Fitting a nanobody to a rhodanese-like domain

How can a binder cover a surface where oily side chains lie among charged ones? Burying nonpolar groups usually pays, while taking water from a charge is costly unless a partner replaces it. The target, a rhodanese-like domain-containing protein from Gammaproteobacteria, poses this problem across a patch of helix, strands and loops.

Target: MKIIGDDDVVFVDVREAGEITKNGKIRGAVHVPRGVLEFQIDPSSSMHNDVFSSGKKIIFYCASGGRSMLAAGVAAEMGLSDPVFLEGGFKAWEKAGGAIDRESE

Starting nanobody: QVQLAESGGGLVQPGGSLRLSCSASGGIFSLDAIGWYRQAPGKQRELVASIIGVSPAFTNYADSVKGRFTISRDNVEKRVYLEMNNLKPEDTAVYYCNAYYNGIDYWGQGTQVTVSS

Modelled complex:
């Protein structure tokens, strides 16, 4: 899958770990379950994930887009610059032939 | 209801070029993923090119068409294009526009592309 116009993006997968184990994730995605997202965004939290302070454009995704749309909204309220989500989620990515990282088994 | 219409097919000599167009109409126009597939007689339908996302957008191509075909999208006009250059006889097929939205695949009627001298 080739990025048009910018190679400075990162996918953030907000699904539960079991969904990744079962179905894989978008290649190179950082896993941040929805339930801890705010703690990982907050730079003052001990759970802060450096991806959110990296300066990269954040693209949230889940299975079909609902959770990640709300995640992008929360991230914007918390001060991330122009967070977006992948419409159609992981399912649309698979349909489009996108590169996927799968766990062994 | 999403409705897709392809145009731009036809007969072309090897080495020639064509541009296919796909327009989407009907209710909600928020399409999750859009692609071009092709099917030659006796073969399975195969993905040729796809585009997903808006800003940024991501594209994918079948190995057999990389460097020769380009997919693009006009979000204002709700159109998707496939620019086909350096066409070869093995590109002969019916080309279908596909949109994936809300878990459902939508297909156009297809447009014939024939590459023959």
């Amino acid at each position: 899958m080739k990025i048009i116009g910018d190679d400075d993006v990162v996918f953030v997968d907000v699904r539960e770990a079991g969904e990744i184990t079962k179905n894989g994730k978008i290649r190179g995605a950082v896993h941040v379950p929805r339930g801890v997202l705010e703690f990982q965004i907050d730079p003052s939290s001990s759970m802060h994930n450096d991806v959110f302070s990296s300066g990269k454009k954040i693209i949230f995704y889940c299975a079909s887009g609902g959770r990640s749309m709300l995640a992008a909204g929360v991230a914007a309220e918390m001060g991330l610059s122009d967070p977006v989500f992948l419409e159609g989620g992981f399912k649309a990515w698979e349909k489009a032939g996108g590169a996927i990282d799968r766990e062994s088994e | 209801q999403v409705q897709l219409a392809e145009s731009g097919g036809g007969l072309v000599q090897p080495g020639g070029s064509l541009r296919l167009s796909c327009s989407a109409s009907g209710g909600i126009f928020s399409l999750d993923a859009i692609g071009w597939y092709r099917q030659a007689p006796g073969k399975q339908r195969e993905l040729v090119a796809s585009i997903i996302g808006v800003s940024p957008a991501f594209t994918n191509y079948a190995d057999s068409v990389k460097g020769r075909f380009t997919i693009s999208r006009d979000n204002v006009e709700k159109r998707v294009y496939l620019e086909m250059n350096n066409l070869k006889p093995e590109d002969t097929a019916v080309y279908y526009c596909n949109a994936y939205y809300n878990g459902i695949d939508y297909w156009g009627q297809g447009t014939q592309v024939t590459v023959s001298s």

All structures and binding effects here come from computer modelling, not measurement. Numbering runs sequentially along each chain, without an antibody scheme. Each round makes substitutions in the template, the best nanobody so far, and is judged against it. Residues belong to the nanobody unless identified as the target's.

What does I52V do in CDR2, where the isoleucine rests against target L86, A92, W93 and A96? The modelled interaction gets stronger, and this becomes the template. Valine keeps all but L86, while V54 gains target E87, P56 gains target V84 and F58 picks up target L86. The smaller side chain probably lets the loop settle closer.

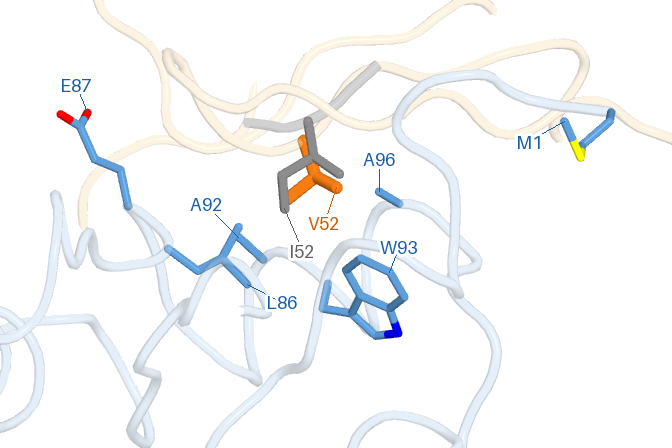
I52V near target A92, W93 and A96, with the old side chain gray, the new one orange and target residues blue. Only one of the repeated predictions is pictured each time, with dashes for its possible hydrogen bonds; a bond that most other predictions lack is treated as absent in the text.

How does D32S + V52I + D105E fare? D32 in CDR1 touches target G88 near the like-charged E87, V52 sits on the target helix, and D105 in CDR3 forms a salt bridge with target K95. Computed binding goes down sharply. E105 keeps the bridge, but S32 makes only glancing contact, I52 misses target A92, and Y100 loses target K91. Lost packing may outweigh any relief from repulsion.

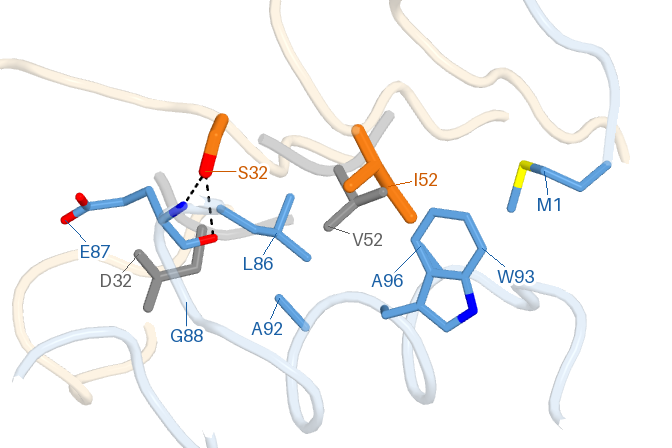
V52I and D32S with target E87, G88, A92, W93 and A96.

What about V54G + Y100Q, when V54 in CDR2 leans on target E87 and Y100 in CDR3 lies along target K91, A92 and K95? The pair is computed to be strongly unfavorable. G54 has no lasting contact and Q100 retains only K95. Both remove nonpolar surface, which gains by A33 and T59 apparently cannot offset.

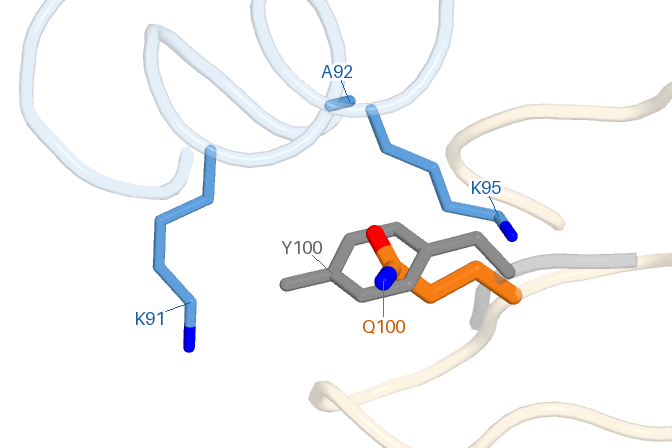
Y100Q beside target K91, A92 and K95.

What follows from F58Y + Y100F? F58 in CDR2 nestles among target F11, I59, L86 and W93, and Y100 covers the target helix. The modelled interaction gets weaker. F100 preserves the tyrosine's contacts, whereas Y58 touches only target I3 and W93, and P56 loses target V84. This suggests trouble at position 58, though the pairing cannot prove it.

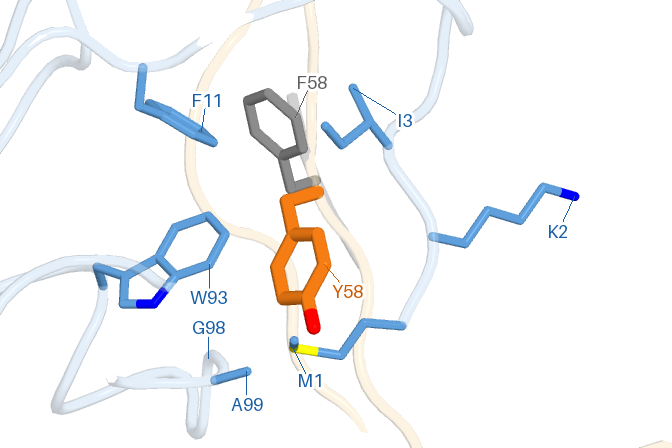
F58Y near target I3, F11 and W93.

Next, what does D32H + G53K + P56Y bring? D32 touches target G88, G53 in CDR2 grazes target L86 and E87, and P56 meets target I59 and V84. Computed binding drops steeply. The model finds no reliable arrangement of the complex, so crowding by the larger side chains is only a guess.

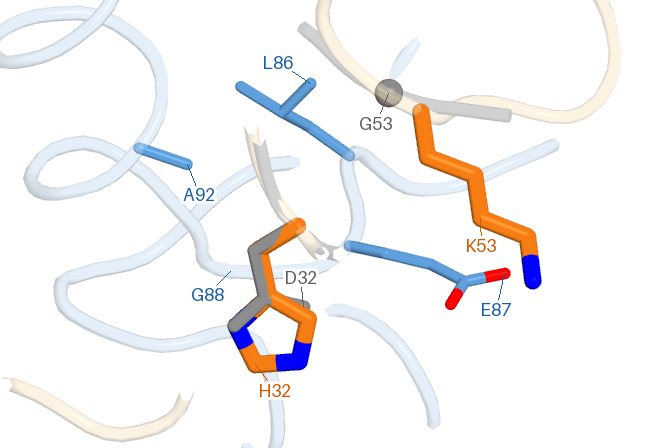
D32H and G53K near target L86, E87 and G88.

How does the interface respond to V52I + G53D + Y100R? V52 and Y100 both rest on the target helix, and G53 skims target L86 and E87. The modelled interaction gets much weaker, and the nanobody's placement becomes uncertain. An aspartate near target E87 and an arginine near the target's lysines could each be repelled.

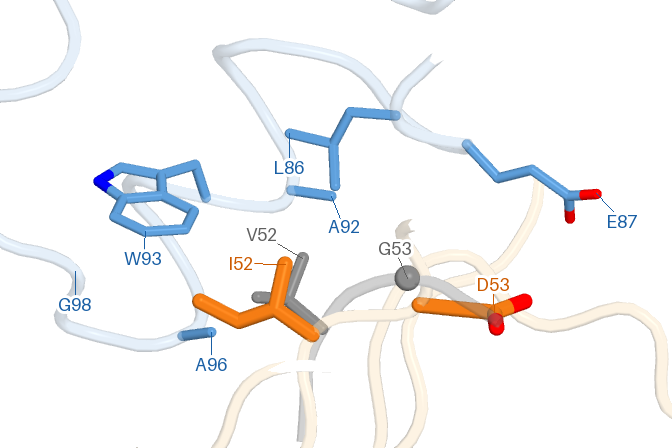
V52I and G53D laid onto the template's pose, near target L86, E87 and W93.

And V52L + F58M + D105Y? These replace the valine on target A92, W93 and A96, the ring in the pocket around target F11, and the partner of target K95. Computed binding falls a long way, leaving no trustworthy pose. The set reshapes hydrophobic contacts and removes a salt bridge at once, so the cause cannot be singled out.

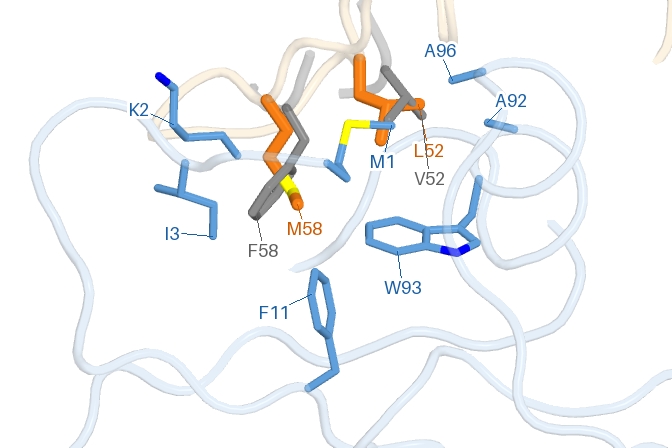
F58M and V52L near target F11, A92, W93 and A96.

What happens with A57R, at a CDR2 alanine that has no consistent target contact in this template? It is computed to be unfavorable. The arginine finds no partner either, so the contacts do not explain the loss.

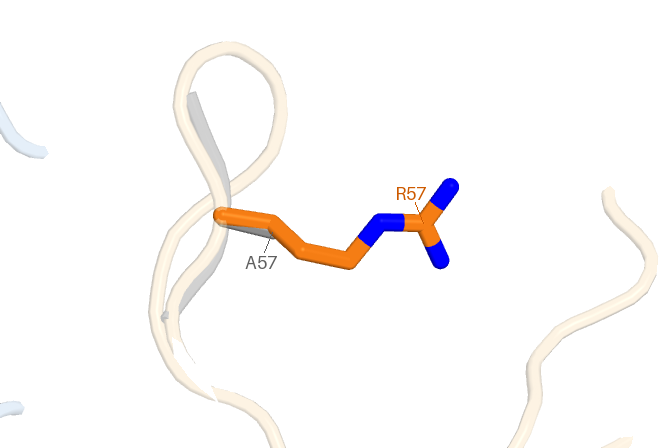
A57R, with no target residue close enough to draw.

Where does S50R + F58Y lead? S50 in CDR2 touches target A96 and hydrogen bonds to its backbone, while F58 occupies the nonpolar pocket. The modelled interaction gets far weaker, with no dependable docking. Arginine may be too long for the serine's close approach, although the tyrosine could share the blame.

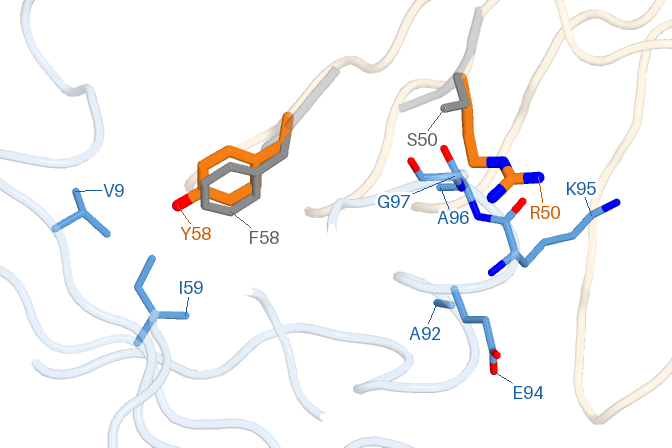
F58Y and S50R laid onto the template's pose, near target V9, I59 and A96.

What is the effect of Y101R + I104V, at CDR3 positions without steady contact with the target? Computed binding stays about level, and the template is kept. The new residues also stay clear, which likely explains the tolerance.

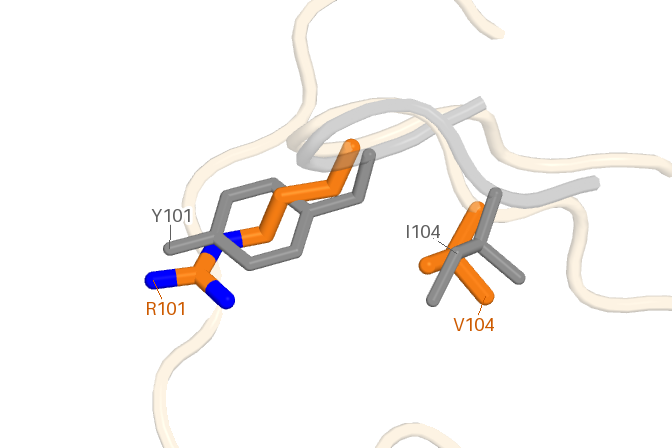
Y101R and I104V, with no target residue within drawing range.

What does F58Y do alone, where the ring meets target F11, I59, L86 and W93? Computed binding goes down. Tyrosine keeps these neighbors except L86. Its only addition is a hydroxyl, which is probably costly to accommodate among nonpolar side chains.

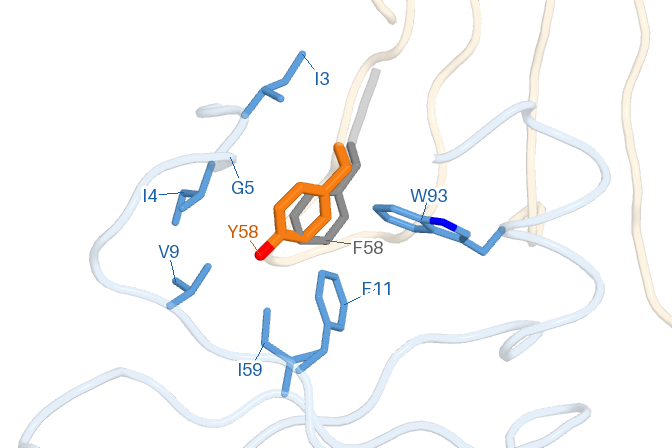
F58Y with target V9, F11, I59 and W93.

How about Y100E, which puts an acid where tyrosine spans target K91, A92 and K95? This is computed to be highly unfavorable. Glutamate touches only K95, and framework Y37 loses its hydrogen bond to that lysine. As glutamine also suggested, the position seems to need a broad ring against the lysines' carbon chains, and opposite charge is no replacement.

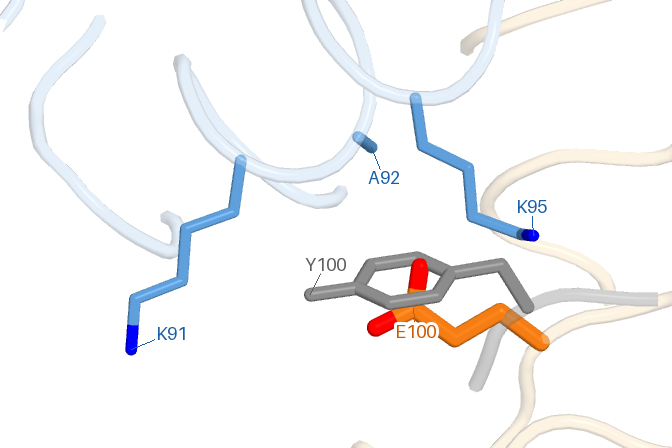
Y100E beside target K91, A92 and K95.

What comes of V54R + P56V, with V54 against target E87 and P56 against target I59 and V84? The modelled interaction gets stronger, and both substitutions enter the template. R54 packs against E87 and adds a hydrogen bond involving backbone, while V56 meets target I4 and I59. A57 gains target M1, F58 trades target L86 for V9, and N60 loses its hydrogen bond to target G97. D32 also no longer sits close to E87's charge. The loop seems to reseat, but neither substitution can be credited alone.

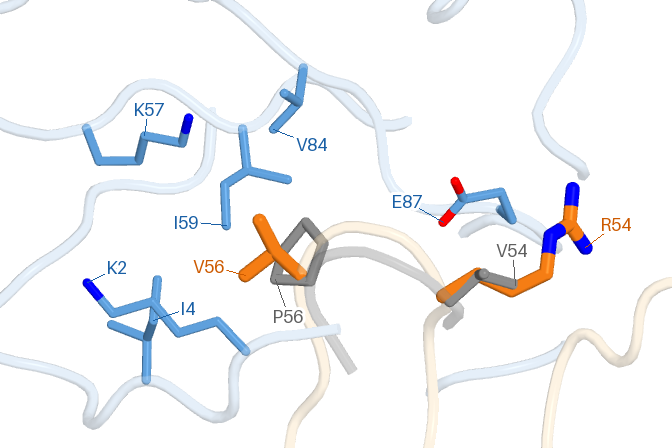
P56V and V54R with target I4, I59, V84 and E87.

How does L31F + A33V + Y100W perform? In CDR1, L31 makes no regular contact and A33 just brushes target A92 and A96, while Y100 covers target K91, A92 and K95. Computed binding goes up, giving a new template. V33 now presses on target A92, K95 and A96, W100 keeps the tyrosine's partners, and F31 stays clear. Y37 loses a hydrogen bond to the backbone of target K95. Fuller nonpolar coverage of the helix is a plausible reason, though the contributions are not separated.

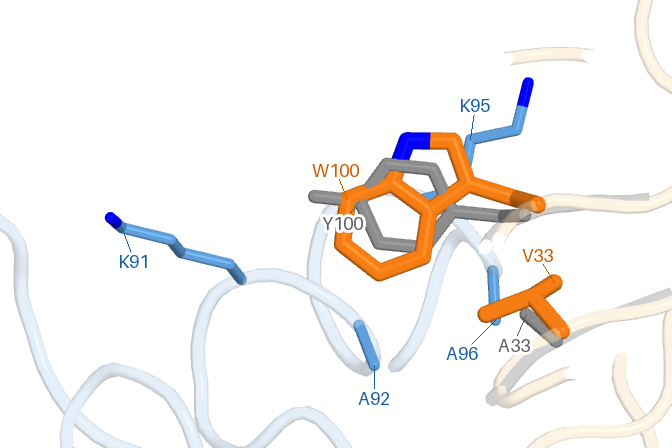
Y100W and A33V against target K91, A92, K95 and A96.

What does S30G + A57R + Y101R change? S30 and Y101 have no stable partners, but A57 now touches target M1 and shares a backbone hydrogen bond with target K2. The modelled interaction is essentially unchanged, and the template stays. G30 and R101 remain unengaged, R57 only skims target I4, and I51 and R73 lose target M1. Those contacts may matter little, or their loss may be offset.

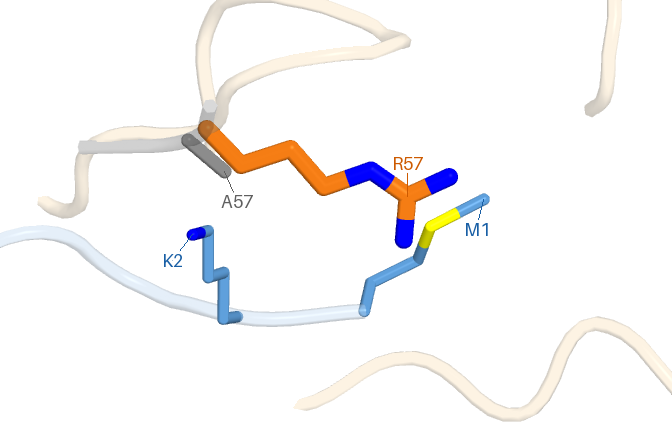
A57R near target M1 and K2.

What about D105K, which reverses the charge of the residue bridging to target K95? Computed binding goes down heavily. K105 has no settled contact, Y37 loses its hydrogen bond to target K95, and D32 and I51 slip from target E87 and M1. Replacing attraction with repulsion likely unsettles the wider interface.

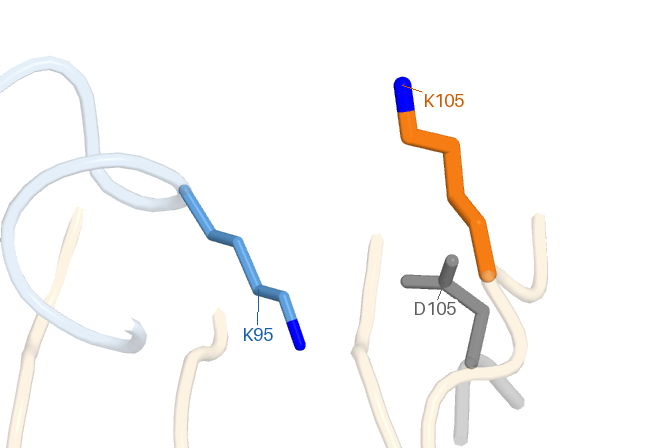
D105K beside target K95.

What results from V33K + G53F + F58L? V33 sits on target A92, K95 and A96, G53 lightly touches target L86 and E87, and F58 lies among target V9, F11, I59 and W93. The set is computed to be very unfavorable, and no convincing complex emerges. Charge beside target K95, bulk at the glycine and a less filled pocket could each contribute.

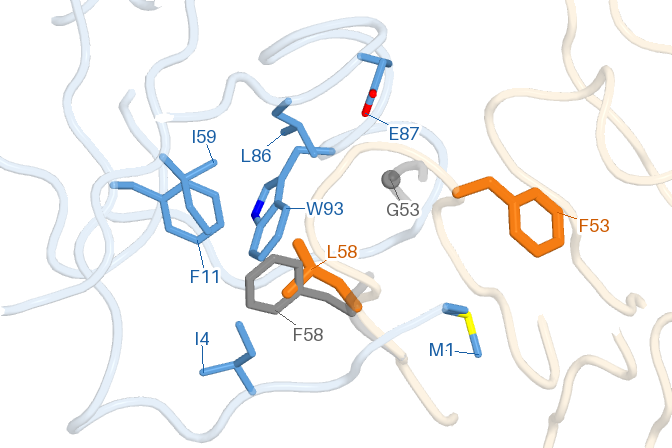
F58L and G53F laid onto the template's pose, near target F11, I59, L86 and W93.

The best design overall carries L31F + A33V + I52V + V54R + P56V + Y100W. Its interface is confidently predicted, and its computed binding is far stronger than the starting nanobody's.

Final nanobody: QVQLAESGGGLVQPGGSLRLSCSASGGIFSFDVIGWYRQAPGKQRELVASIVGRSVAFTNYADSVKGRFTISRDNVEKRVYLEMNNLKPEDTAVYYCNAWYNGIDYWGQGTQVTVSS

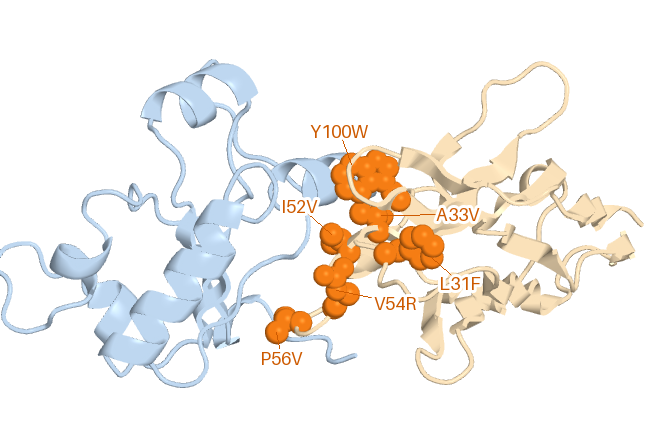
The final complex, with the target pale blue, the nanobody pale orange and side chains that differ from the start as orange spheres.

For this target, the predictions favor close nonpolar packing with a well-placed charge. The pocket of target V9, F11, I59 and W93 prefers phenylalanine to tyrosine at nanobody position 58. The helix face around target A92 and A96 suits compact side chains, with valine at 52 and, in the best design, valine at 33 and serine at 50. Target K91 and K95 favor an aromatic ring at 100, and K95 an acid at 105, with hydrogen bonds from nanobody Y37 and N98. R54 and V56, supported only as a pair, cover target E87, I4 and V84.

The predictions argue against a hydroxyl at 58, a polar chain replacing the ring at 100, and positive charge at 105. Keeping G53 is prudent, since every variant replacing it loses a reliable pose, although each carries other substitutions too. Positions 101 and 104 appear tolerant but offer no computed gain in these rounds.